# A nanobody against a bacterial DUF1488 protein

The surface covered by this nanobody ran across helices, a strand and several loops of a bacterial DUF1488 domain-containing protein. Aromatic side chains lay there among arginines and acidic residues. All structures and binding effects described here came from computation, not experiment.

Target sequence: MSNVLIEGRFVVCAACRYGDLIVCGARHYDMVMHSQLRQIREDKLFDFEAVGRAEQGFIDQFGVFMSREEAFKVAKAAGQLNVRRLKTPHPDSTELFSEDLY

Starting nanobody: QVQLVESGGGLVQAGGSLRLSCAASRSISGFFYIGWYRQAPGKQRELVADIIGDDSIAYADSVKGRFTIARDNAKNTAYLQMNSLKPEDTAVYYCNADSGRRDDYNLWGQGTQVTVSS

Predicted complex (target, then binder):
């Protein structure tokens, strides 16, 4: 899925991509995300070997998945990095973590 | 920073057993994800088994019924019990742990060699 440059893009929430499936939560591996992962992994049609390892990232307001690197650029451009509240992000960081947002 | 150290590998005859350990330098109760991977010479690293949370376990088809993954949060250790070993199981085995947080994200051990002779 290509990343379309759209003015006003925002990072909305943490996400993991399992092949074609996206699971979401407030933070990576929180209880909301855990309940979704558990349901997916209990599905008889879930192919553990074919799906492989989940990619950690975020979604924007259009539901488009972003890597941690892409999400950092979007969050920075949208003014979502709370520098005054945070000890982070690290000055040299290029990857977004949910603690950078809230 | 948490460090992961694998141990328990070695040389074993086909049909034998080994128990791998992955010791964390600090508490692993905060790690949502713990997985075991392996890499044979000339092949890509592959997922063998993982635990999500304390209760969601999955295995690769090639090891299902033979391998058992477990975690012991009190001992900061994860285990992979490998029974009925085959020469095809020969690989370097790696432990992976992930909290999703910046400082404890996608951590890997150095690996432990498992060699299964026919």
């Amino acid at each position: 899925m290509s990343n379309v440059l759209i003015e006003g893009r925002f990072v909305v929430c943490a996400a993991c991509r399992y092949g074609d499936l996206i699971v979401c939560g407030a933070r990576h591996y929180d209880m909301v995300m855990h309940s979704q992962l558990r349901q997916i992994r209990e599905d008889k049609l879930f192919d553990f070997e074919a799906v492989g390892r989940a990619e950690q990232g975020f979604i924007d307001q259009f539901g488009v998945f972003m890597s941690r690197e892409e999400a950092f650029k979007v969050a920075k451009a949208a003014g979502q990095l709370n520098v005054r509240r945070l000890k982070t992000p690290h000055p040299d960081s290029t990857e977004l973590f949910s603690e950078d947002l809230y | 920073q948490v460090q992961l150290v694998e141990s328990g590998g070695g040389l074993v005859q086909a049909g034998g057993s080994l128990r791998l350990s992955c010791a964390a330098s600090r508490s692993i109760s905060g790690f949502f994800y713990i997985g075991w991977y392996r890499q044979a010479p000339g092949k890509q690293r592959e997922l063998v088994a993982d635990i999500i949370g304390d209760d969601s376990i999955a295995y690769a088809d090639s090891v299902k019924g033979r391998f058992t993954i477990a975690r012991d949060n009190a001992k900061n250790t994860a285990y992979l019990q490998m029974n009925s070993l085959k020469p095809e199981d020969t690989a370097v085995y790696y432990c992976n742990a992930d909290s999703g947080r910046r400082d404890d994200y996608n951590l890997w051990g150095q690996g432990t060699q498992v060699t299964v002779s026919s």

Residues are numbered sequentially along each chain, without an antibody numbering scheme. Each trial made one swap in the nanobody, or binder, and compared it with the parent sequence, the best design up to that point.

## 1. Tyr33Ile

Tyr33, in the binder's first recognition loop (CDR1), rested against the target's Tyr29. The predicted verdict on Tyr33Ile was neutral, and the parent sequence was kept. Isoleucine still met Tyr29, which suggested that an aliphatic side chain could supply this contact about as well as a ring.

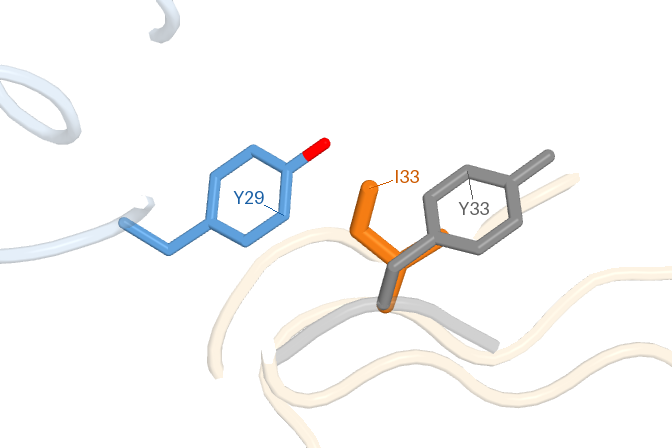
Tyr33Ile beside the target's Tyr29, with the old side chain in gray, the new one in orange and target residues in blue. Each close-up shows one of several predicted models, with close polar atoms joined by dashes; the description keeps to bonds found in a majority of the models.

## 2. Ala58His

Ala58, in CDR2, lay against the target's Phe48. The binder carrying Ala58His was predicted to underperform the parent sequence and was set aside. Histidine leaned on the target's Arg41 instead, and the binder's Asp50 also lost touch with Phe48. The larger, more polar ring probably did not fit where a methyl group had.

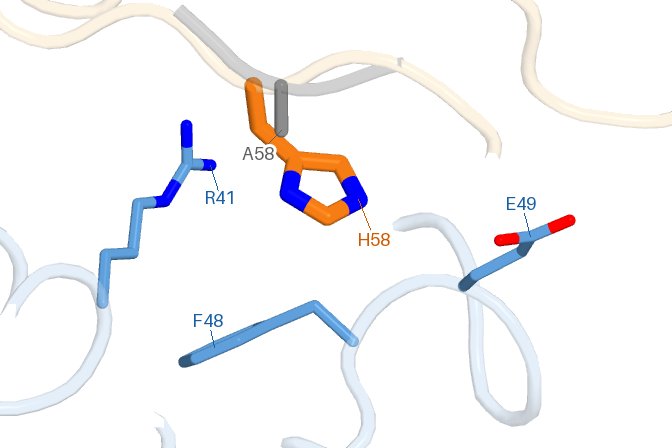
Ala58His with the target's Arg41, Phe48 and Glu49.

## 3. Asn106Val

Asn106, in CDR3, lay along the target's Arg53 and hydrogen-bonded to it. With Asn106Val, modelled engagement faded, and the swap was dropped. Valine kept the packing but had no side-chain oxygen to accept a hydrogen bond from arginine, the likely source of the loss.

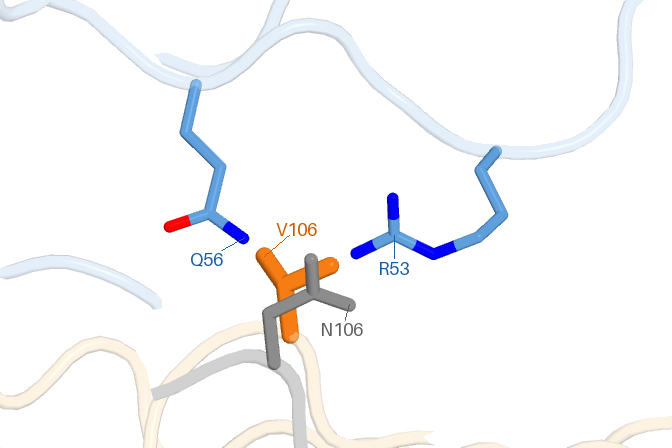
Asn106Val with the target's Arg53 and Gln56.

## 4. Phe32Tyr

Phe32, in CDR1, nestled against the target's Tyr29, His34 and Leu37. The computed call for Phe32Tyr was that binding went up, and this variant became the parent sequence. Tyrosine preserved the packing and added a hydrogen bond to His34, which the binder's Ile52 now touched as well. The hydroxyl probably supplied a polar anchor without spoiling the fit of the ring.

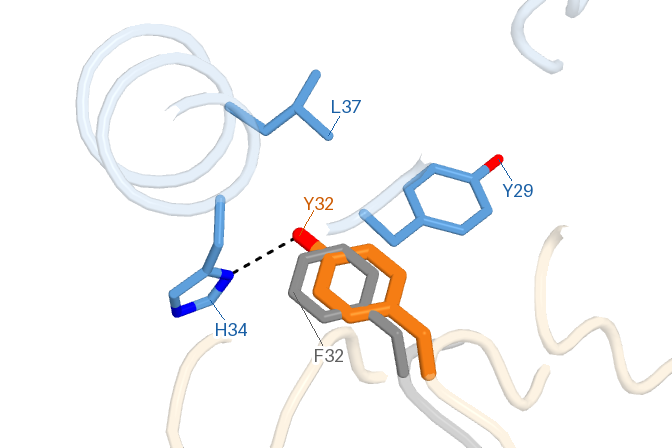
Phe32Tyr with the target's Tyr29, His34 and Leu37.

## 5. Tyr105Ser

The binder's Tyr105, in CDR3, was bedded on the target's Gln56, Arg68 and Phe97. The expected effect of Tyr105Ser on affinity was detrimental, so tyrosine stayed. Serine hydrogen-bonded to Gln56 and still touched Phe97, but no longer reached Arg68. The binder's Tyr32 also came away from the target's His34 and Leu37. A new hydrogen bond apparently could not replace the broad face of a ring.

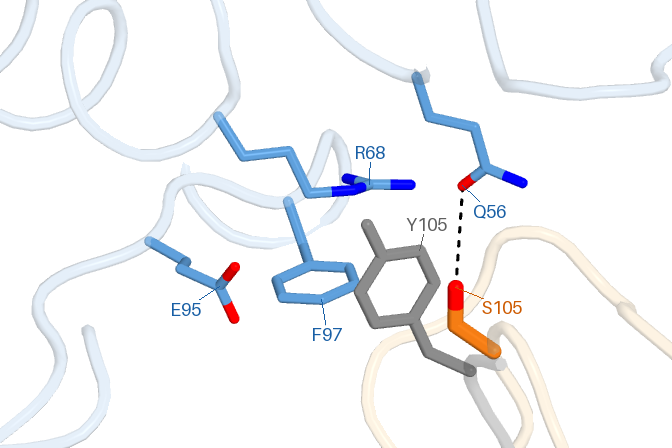
Tyr105Ser with the target's Gln56, Arg68, Glu95 and Phe97.

## 6. Ser56Val

Ser56, in CDR2, held the target's Arg41 through hydrogen bonds, including a backbone interaction. Ser56Val drew a neutral prediction and was not adopted. Valine gave up those bonds and lay against the target's Arg38 and Arg41, while the binder's Tyr33 found the target's Gly52 and Arg53. New contacts may have offset the lost ones, since arginine offers a hydrocarbon stem as well as a charged tip.

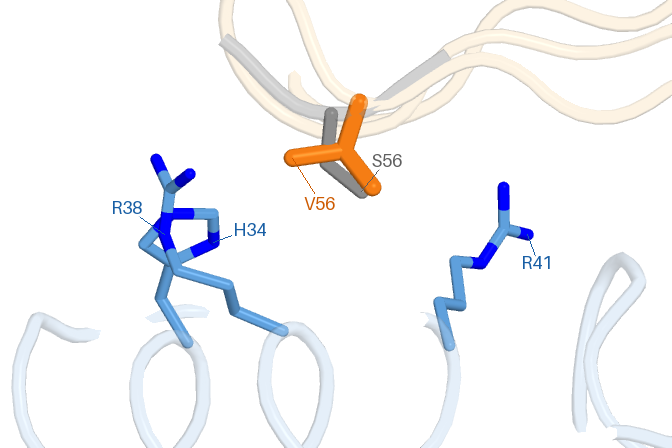
Ser56Val with the target's His34, Arg38 and Arg41.

## 7. Tyr32Trp

The binder's Tyr32 sat against the target's Tyr29, His34 and Leu37, with a hydrogen bond to His34. Carrying Tyr32Trp, the binder fell short of the parent sequence in predicted binding, and tyrosine was retained. Tryptophan made no lasting contact, and the binder's Ser56 lost a hydrogen bond to the target's Arg41. A site that accepted phenylalanine and tyrosine was probably too confined for the fused indole ring.

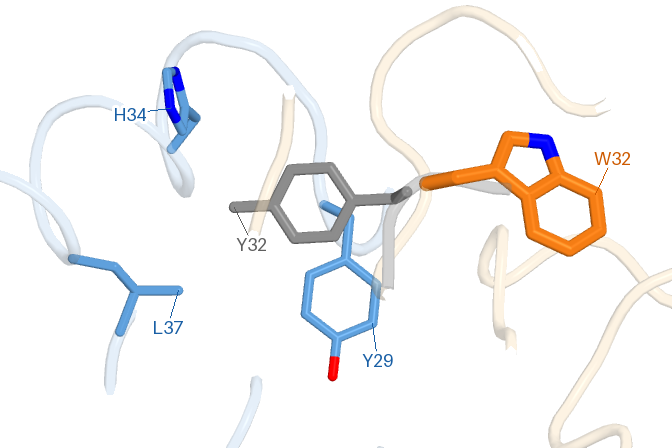
Tyr32Trp with the target's Tyr29, His34 and Leu37.

## 8. Arg102Tyr

Arg102, in CDR3, lay against the target's His90 and Phe97, hydrogen-bonded to Ser93 and formed a salt bridge with Asp100. It also made a backbone hydrogen bond with the target's Glu99. Modelled engagement held steady with Arg102Tyr, leaving the parent sequence in place. Tyrosine kept the packing and the backbone bond but lost the links to Ser93 and Asp100. The charge therefore seemed dispensable, at least when another large side chain filled the space.

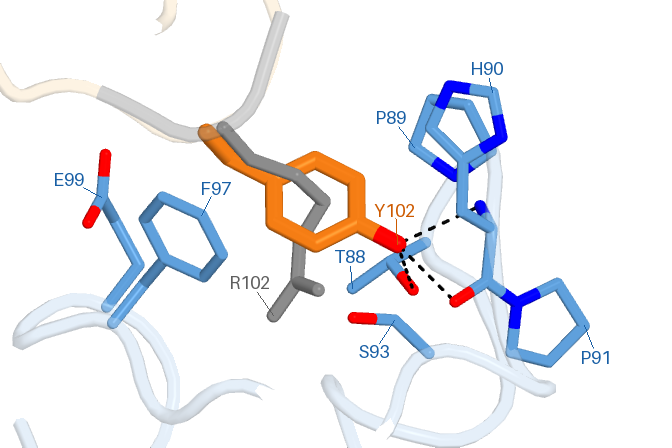
Arg102Tyr with the target's Thr88, Pro89, His90, Pro91, Ser93, Phe97 and Glu99.

## 9. Tyr59Ser

Tyr59, in CDR2, had no consistent contact with the target. For Tyr59Ser, computed binding was flat, and the swap was not carried forward. Serine only grazed the target's Phe48, consistent with a position that contributed little. The binder's Asp55 lost its hydrogen bond to the target's His34 at no evident cost.

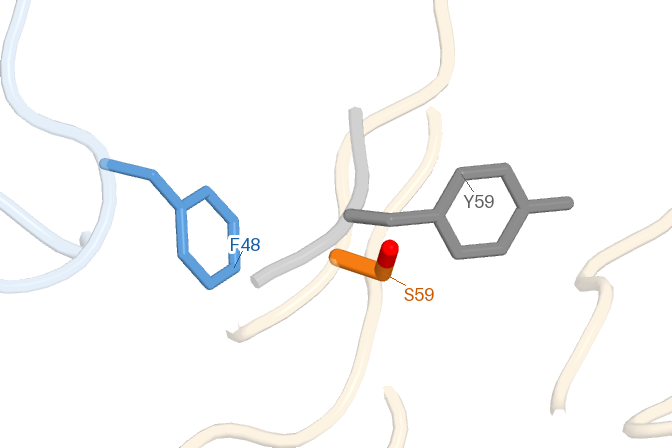
Tyr59Ser near the target's Phe48.

## 10. Tyr105Glu

This swap again replaced the binder's Tyr105, whose ring lay on the target's Gln56, Arg68 and Phe97. The predicted effect on affinity was strongly detrimental, and Tyr105Glu was discarded. Glutamate formed a salt bridge with Arg68 and touched Phe97, but the packing on Gln56 and Arg68 was gone. Farther away, the binder's Tyr32 and Leu47 lost contacts too. As with serine, the missing ring was the likely problem, perhaps compounded by the cost of stripping water from a carboxylate.

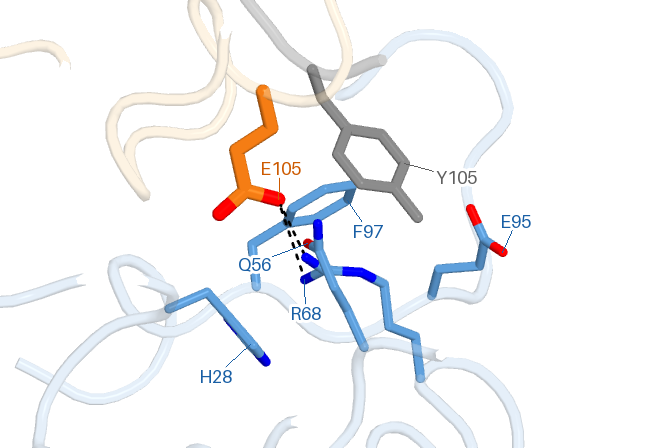
Tyr105Glu with the target's His28, Gln56, Arg68, Glu95 and Phe97.

## 11. Ile52Trp

Ile52, in CDR2, fitted against the target's His34, Leu37 and Arg41. The predicted verdict on Ile52Trp was a loss, so isoleucine remained. Tryptophan spread over the target's Tyr29, His34, Leu37 and Val51 but left Arg41, and the binder's Tyr32 lost its hold on His34 and Leu37. The indole appeared to gain its contacts by crowding out a useful neighbor.

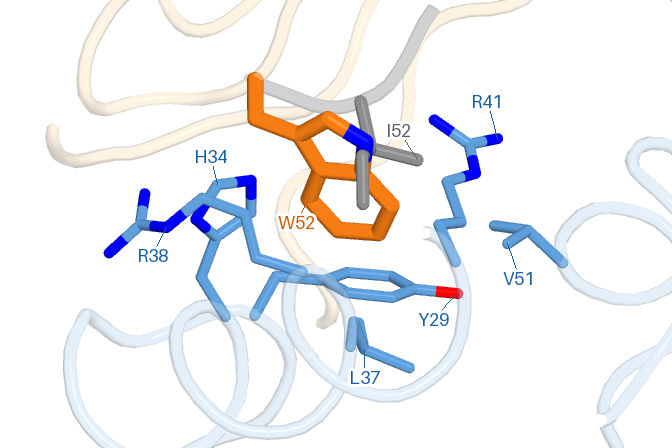
Ile52Trp with the target's Tyr29, His34, Leu37, Arg38, Arg41 and Val51.

## 12. Asp55Gln

Asp55, in CDR2, formed a salt bridge with the target's Arg38 and a hydrogen bond with His34. The binder bearing Asp55Gln was predicted to bind less well than the parent sequence and was not kept. Glutamine found no stable partner, and the binder's Tyr32 slipped from the target's His34 and Leu37. The His34 bond from Asp55 had been lost harmlessly before, so the missing charge or the disturbance of Tyr32 was the likelier cause.

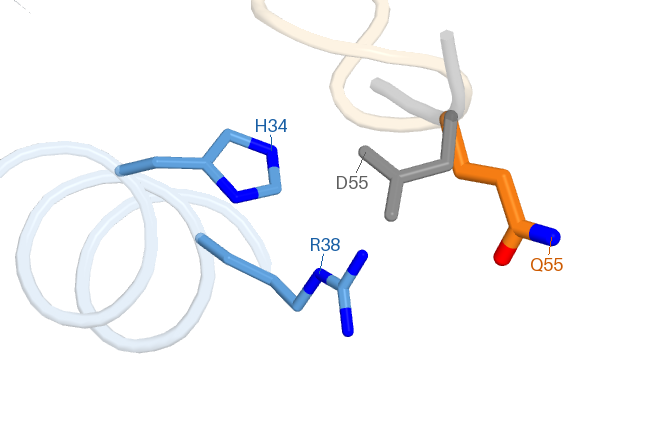
Asp55Gln with the target's His34 and Arg38.

## 13. Ser56Arg

In the parent sequence, Ser56 was still hydrogen-bonded to the target's Arg41. Modelled engagement weakened with Ser56Arg, and serine stayed. The new arginine reached to the target's Phe48, packing against it and bonding to its backbone. Meanwhile the binder's Asp50 lost its salt bridge with Arg41, and Tyr32 its hydrogen bond to the target's His34. Unlike the compact, neutral valine, a long cation was probably ill suited to a place beside the target's arginines.

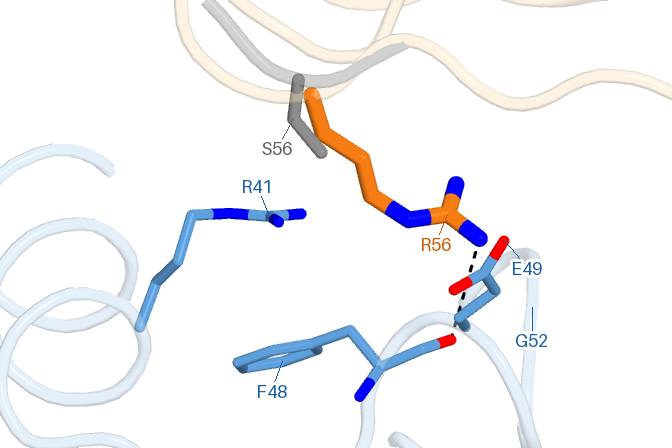
Ser56Arg with the target's Arg41, Phe48, Glu49 and Gly52, the old binder superimposed on the new pose.

## 14. Ser99Arg

The binder's Ser99, in CDR3, only brushed the target's His28 and Tyr29. The computed call for Ser99Arg was that binding went down, and the swap was dropped. Arginine touched those residues just as lightly. The binder's Arg101 and Arg102, however, now lay near the target's Arg27 and Arg85, respectively. Repulsion may have contributed, though the new residue's own contacts did not explain the result.

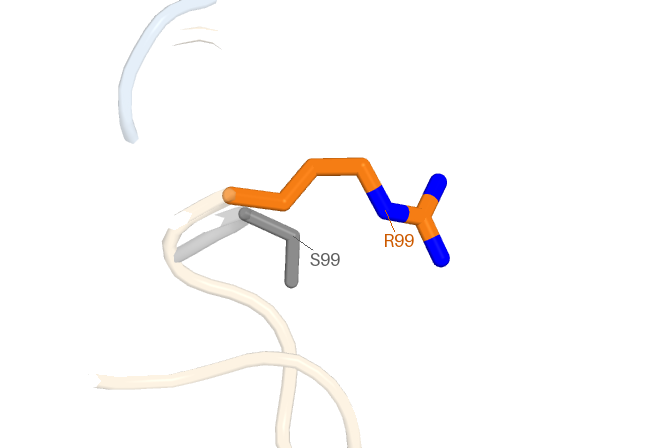
Ser99Arg, with no target residue close enough to be drawn.

## 15. Arg101Tyr

Arg101, in CDR3, made only glancing contact with the target's Phe97 and Glu99. Arg101Tyr was expected to harm affinity, and the parent sequence stood. Tyrosine settled against the target's Arg27, and the binder's Tyr37 gained contact with the target's Arg53. These added contacts offered no clear reason for the decline.

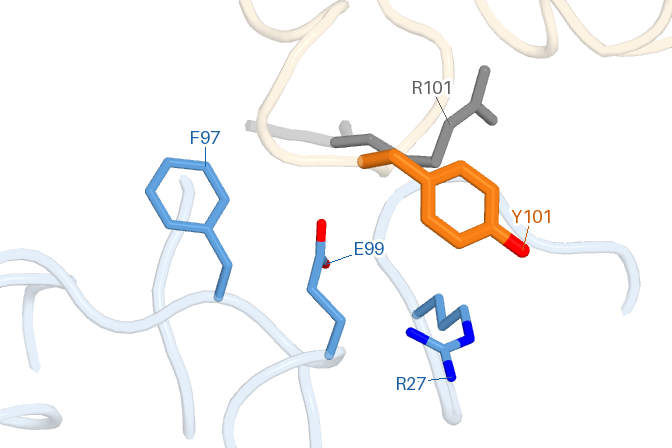
Arg101Tyr with the target's Arg27, Phe97 and Glu99.

## 16. Asp98Gly

The binder's Asp98, in CDR3, formed a salt bridge with the target's Arg53 and a hydrogen bond with Gln56. The predicted verdict on Asp98Gly was a large loss, so aspartate was retained. Glycine made no persistent contact, and the binder's Asp50 and Ala58 parted from the target's Phe48. Removing the carboxylate probably cost an important anchor, and glycine may also have loosened the loop.

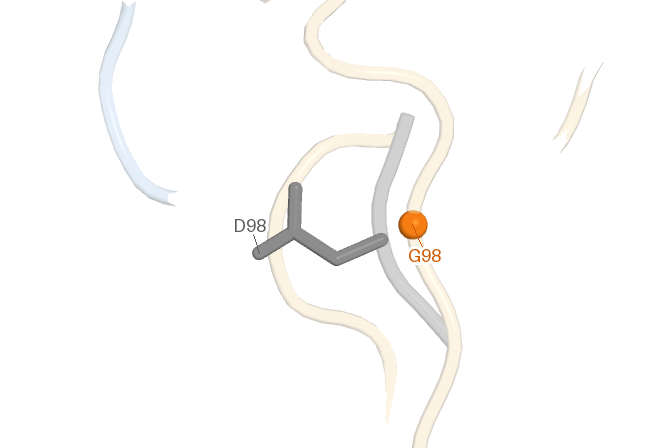
Asp98Gly, with the old binder superimposed on the new pose and no target residue close enough to be drawn.

## 17. Ile57Thr

Ile57, in CDR2, scarcely touched the target's Arg41. The binder carrying Ile57Thr was predicted to outperform the parent sequence, and the swap was kept. Threonine was just as loosely associated with Arg41, and the binder's Asp55 lost its hydrogen bond to the target's His34. The contacts did not account for the gain. One possibility was that a smaller, polar side chain better suited the edge of the interface.

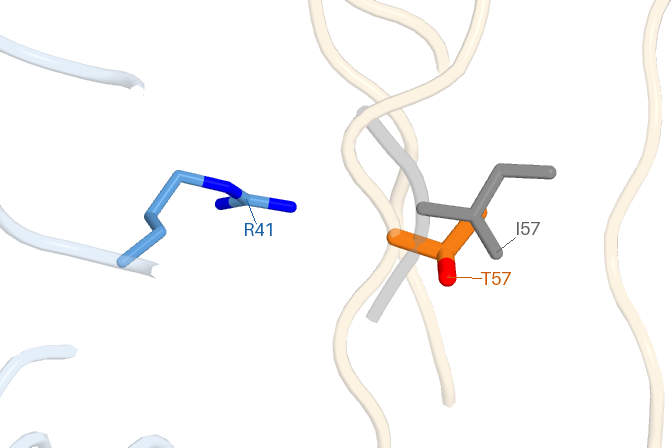
Ile57Thr near the target's Arg41.

## The resulting design

The best design was Phe32Tyr/Ile57Thr. It was predicted to bind far better than the starting nanobody, and its interface was modelled with confidence.

Final nanobody: QVQLVESGGGLVQAGGSLRLSCAASRSISGFYYIGWYRQAPGKQRELVADIIGDDSTAYADSVKGRFTIARDNAKNTAYLQMNSLKPEDTAVYYCNADSGRRDDYNLWGQGTQVTVSS

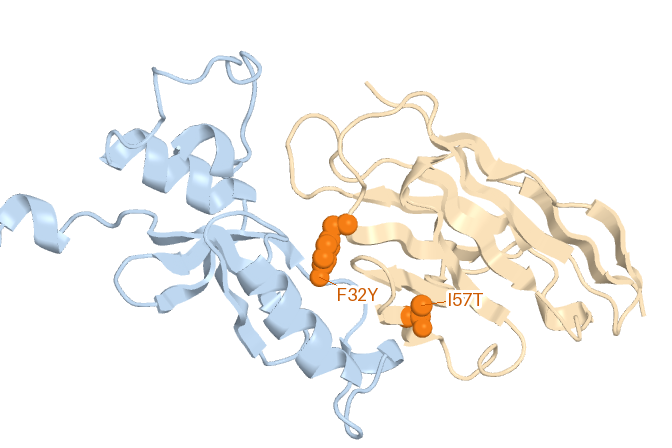
The final complex, with the target in pale blue, the binder in pale orange and the side chains that differ from the start as orange spheres.

## What the target wants from a binder

The predictions favored aromatic rings at binder positions 32 and 105. Tyrosine did best at 32, covering the target's Tyr29 and Leu37 while hydrogen-bonding to His34. At 105, tyrosine spanned the target's Gln56, Arg68 and Phe97, and neither a new hydrogen bond nor a salt bridge made up for its removal.

They also favored acidic or hydrogen-bonding partners for the target's arginines. The binder's Asp98 and Asn106 engaged Arg53, while Asp50, never itself swapped, paired with Arg41. Aspartate was preferred to glutamine at binder position 55, although it was not among the final model's steady contacts.

Modest size suited CDR2: isoleucine at 52, serine or valine at 56, threonine at 57, and alanine at 58 against the target's Phe48. Binder positions 33, 59 and 102 tolerated the swaps tried there.

The computed results argued against tryptophan at binder positions 32 or 52, histidine at 58, arginine at 56 or 99, and tyrosine at 101. Above all, they argued against losing the ring of Tyr105 or the carboxylate of Asp98. Several unfavorable swaps made new contacts while dislodging the binder's Tyr32, so a new contact was best judged together with its effect on the rest of the interface.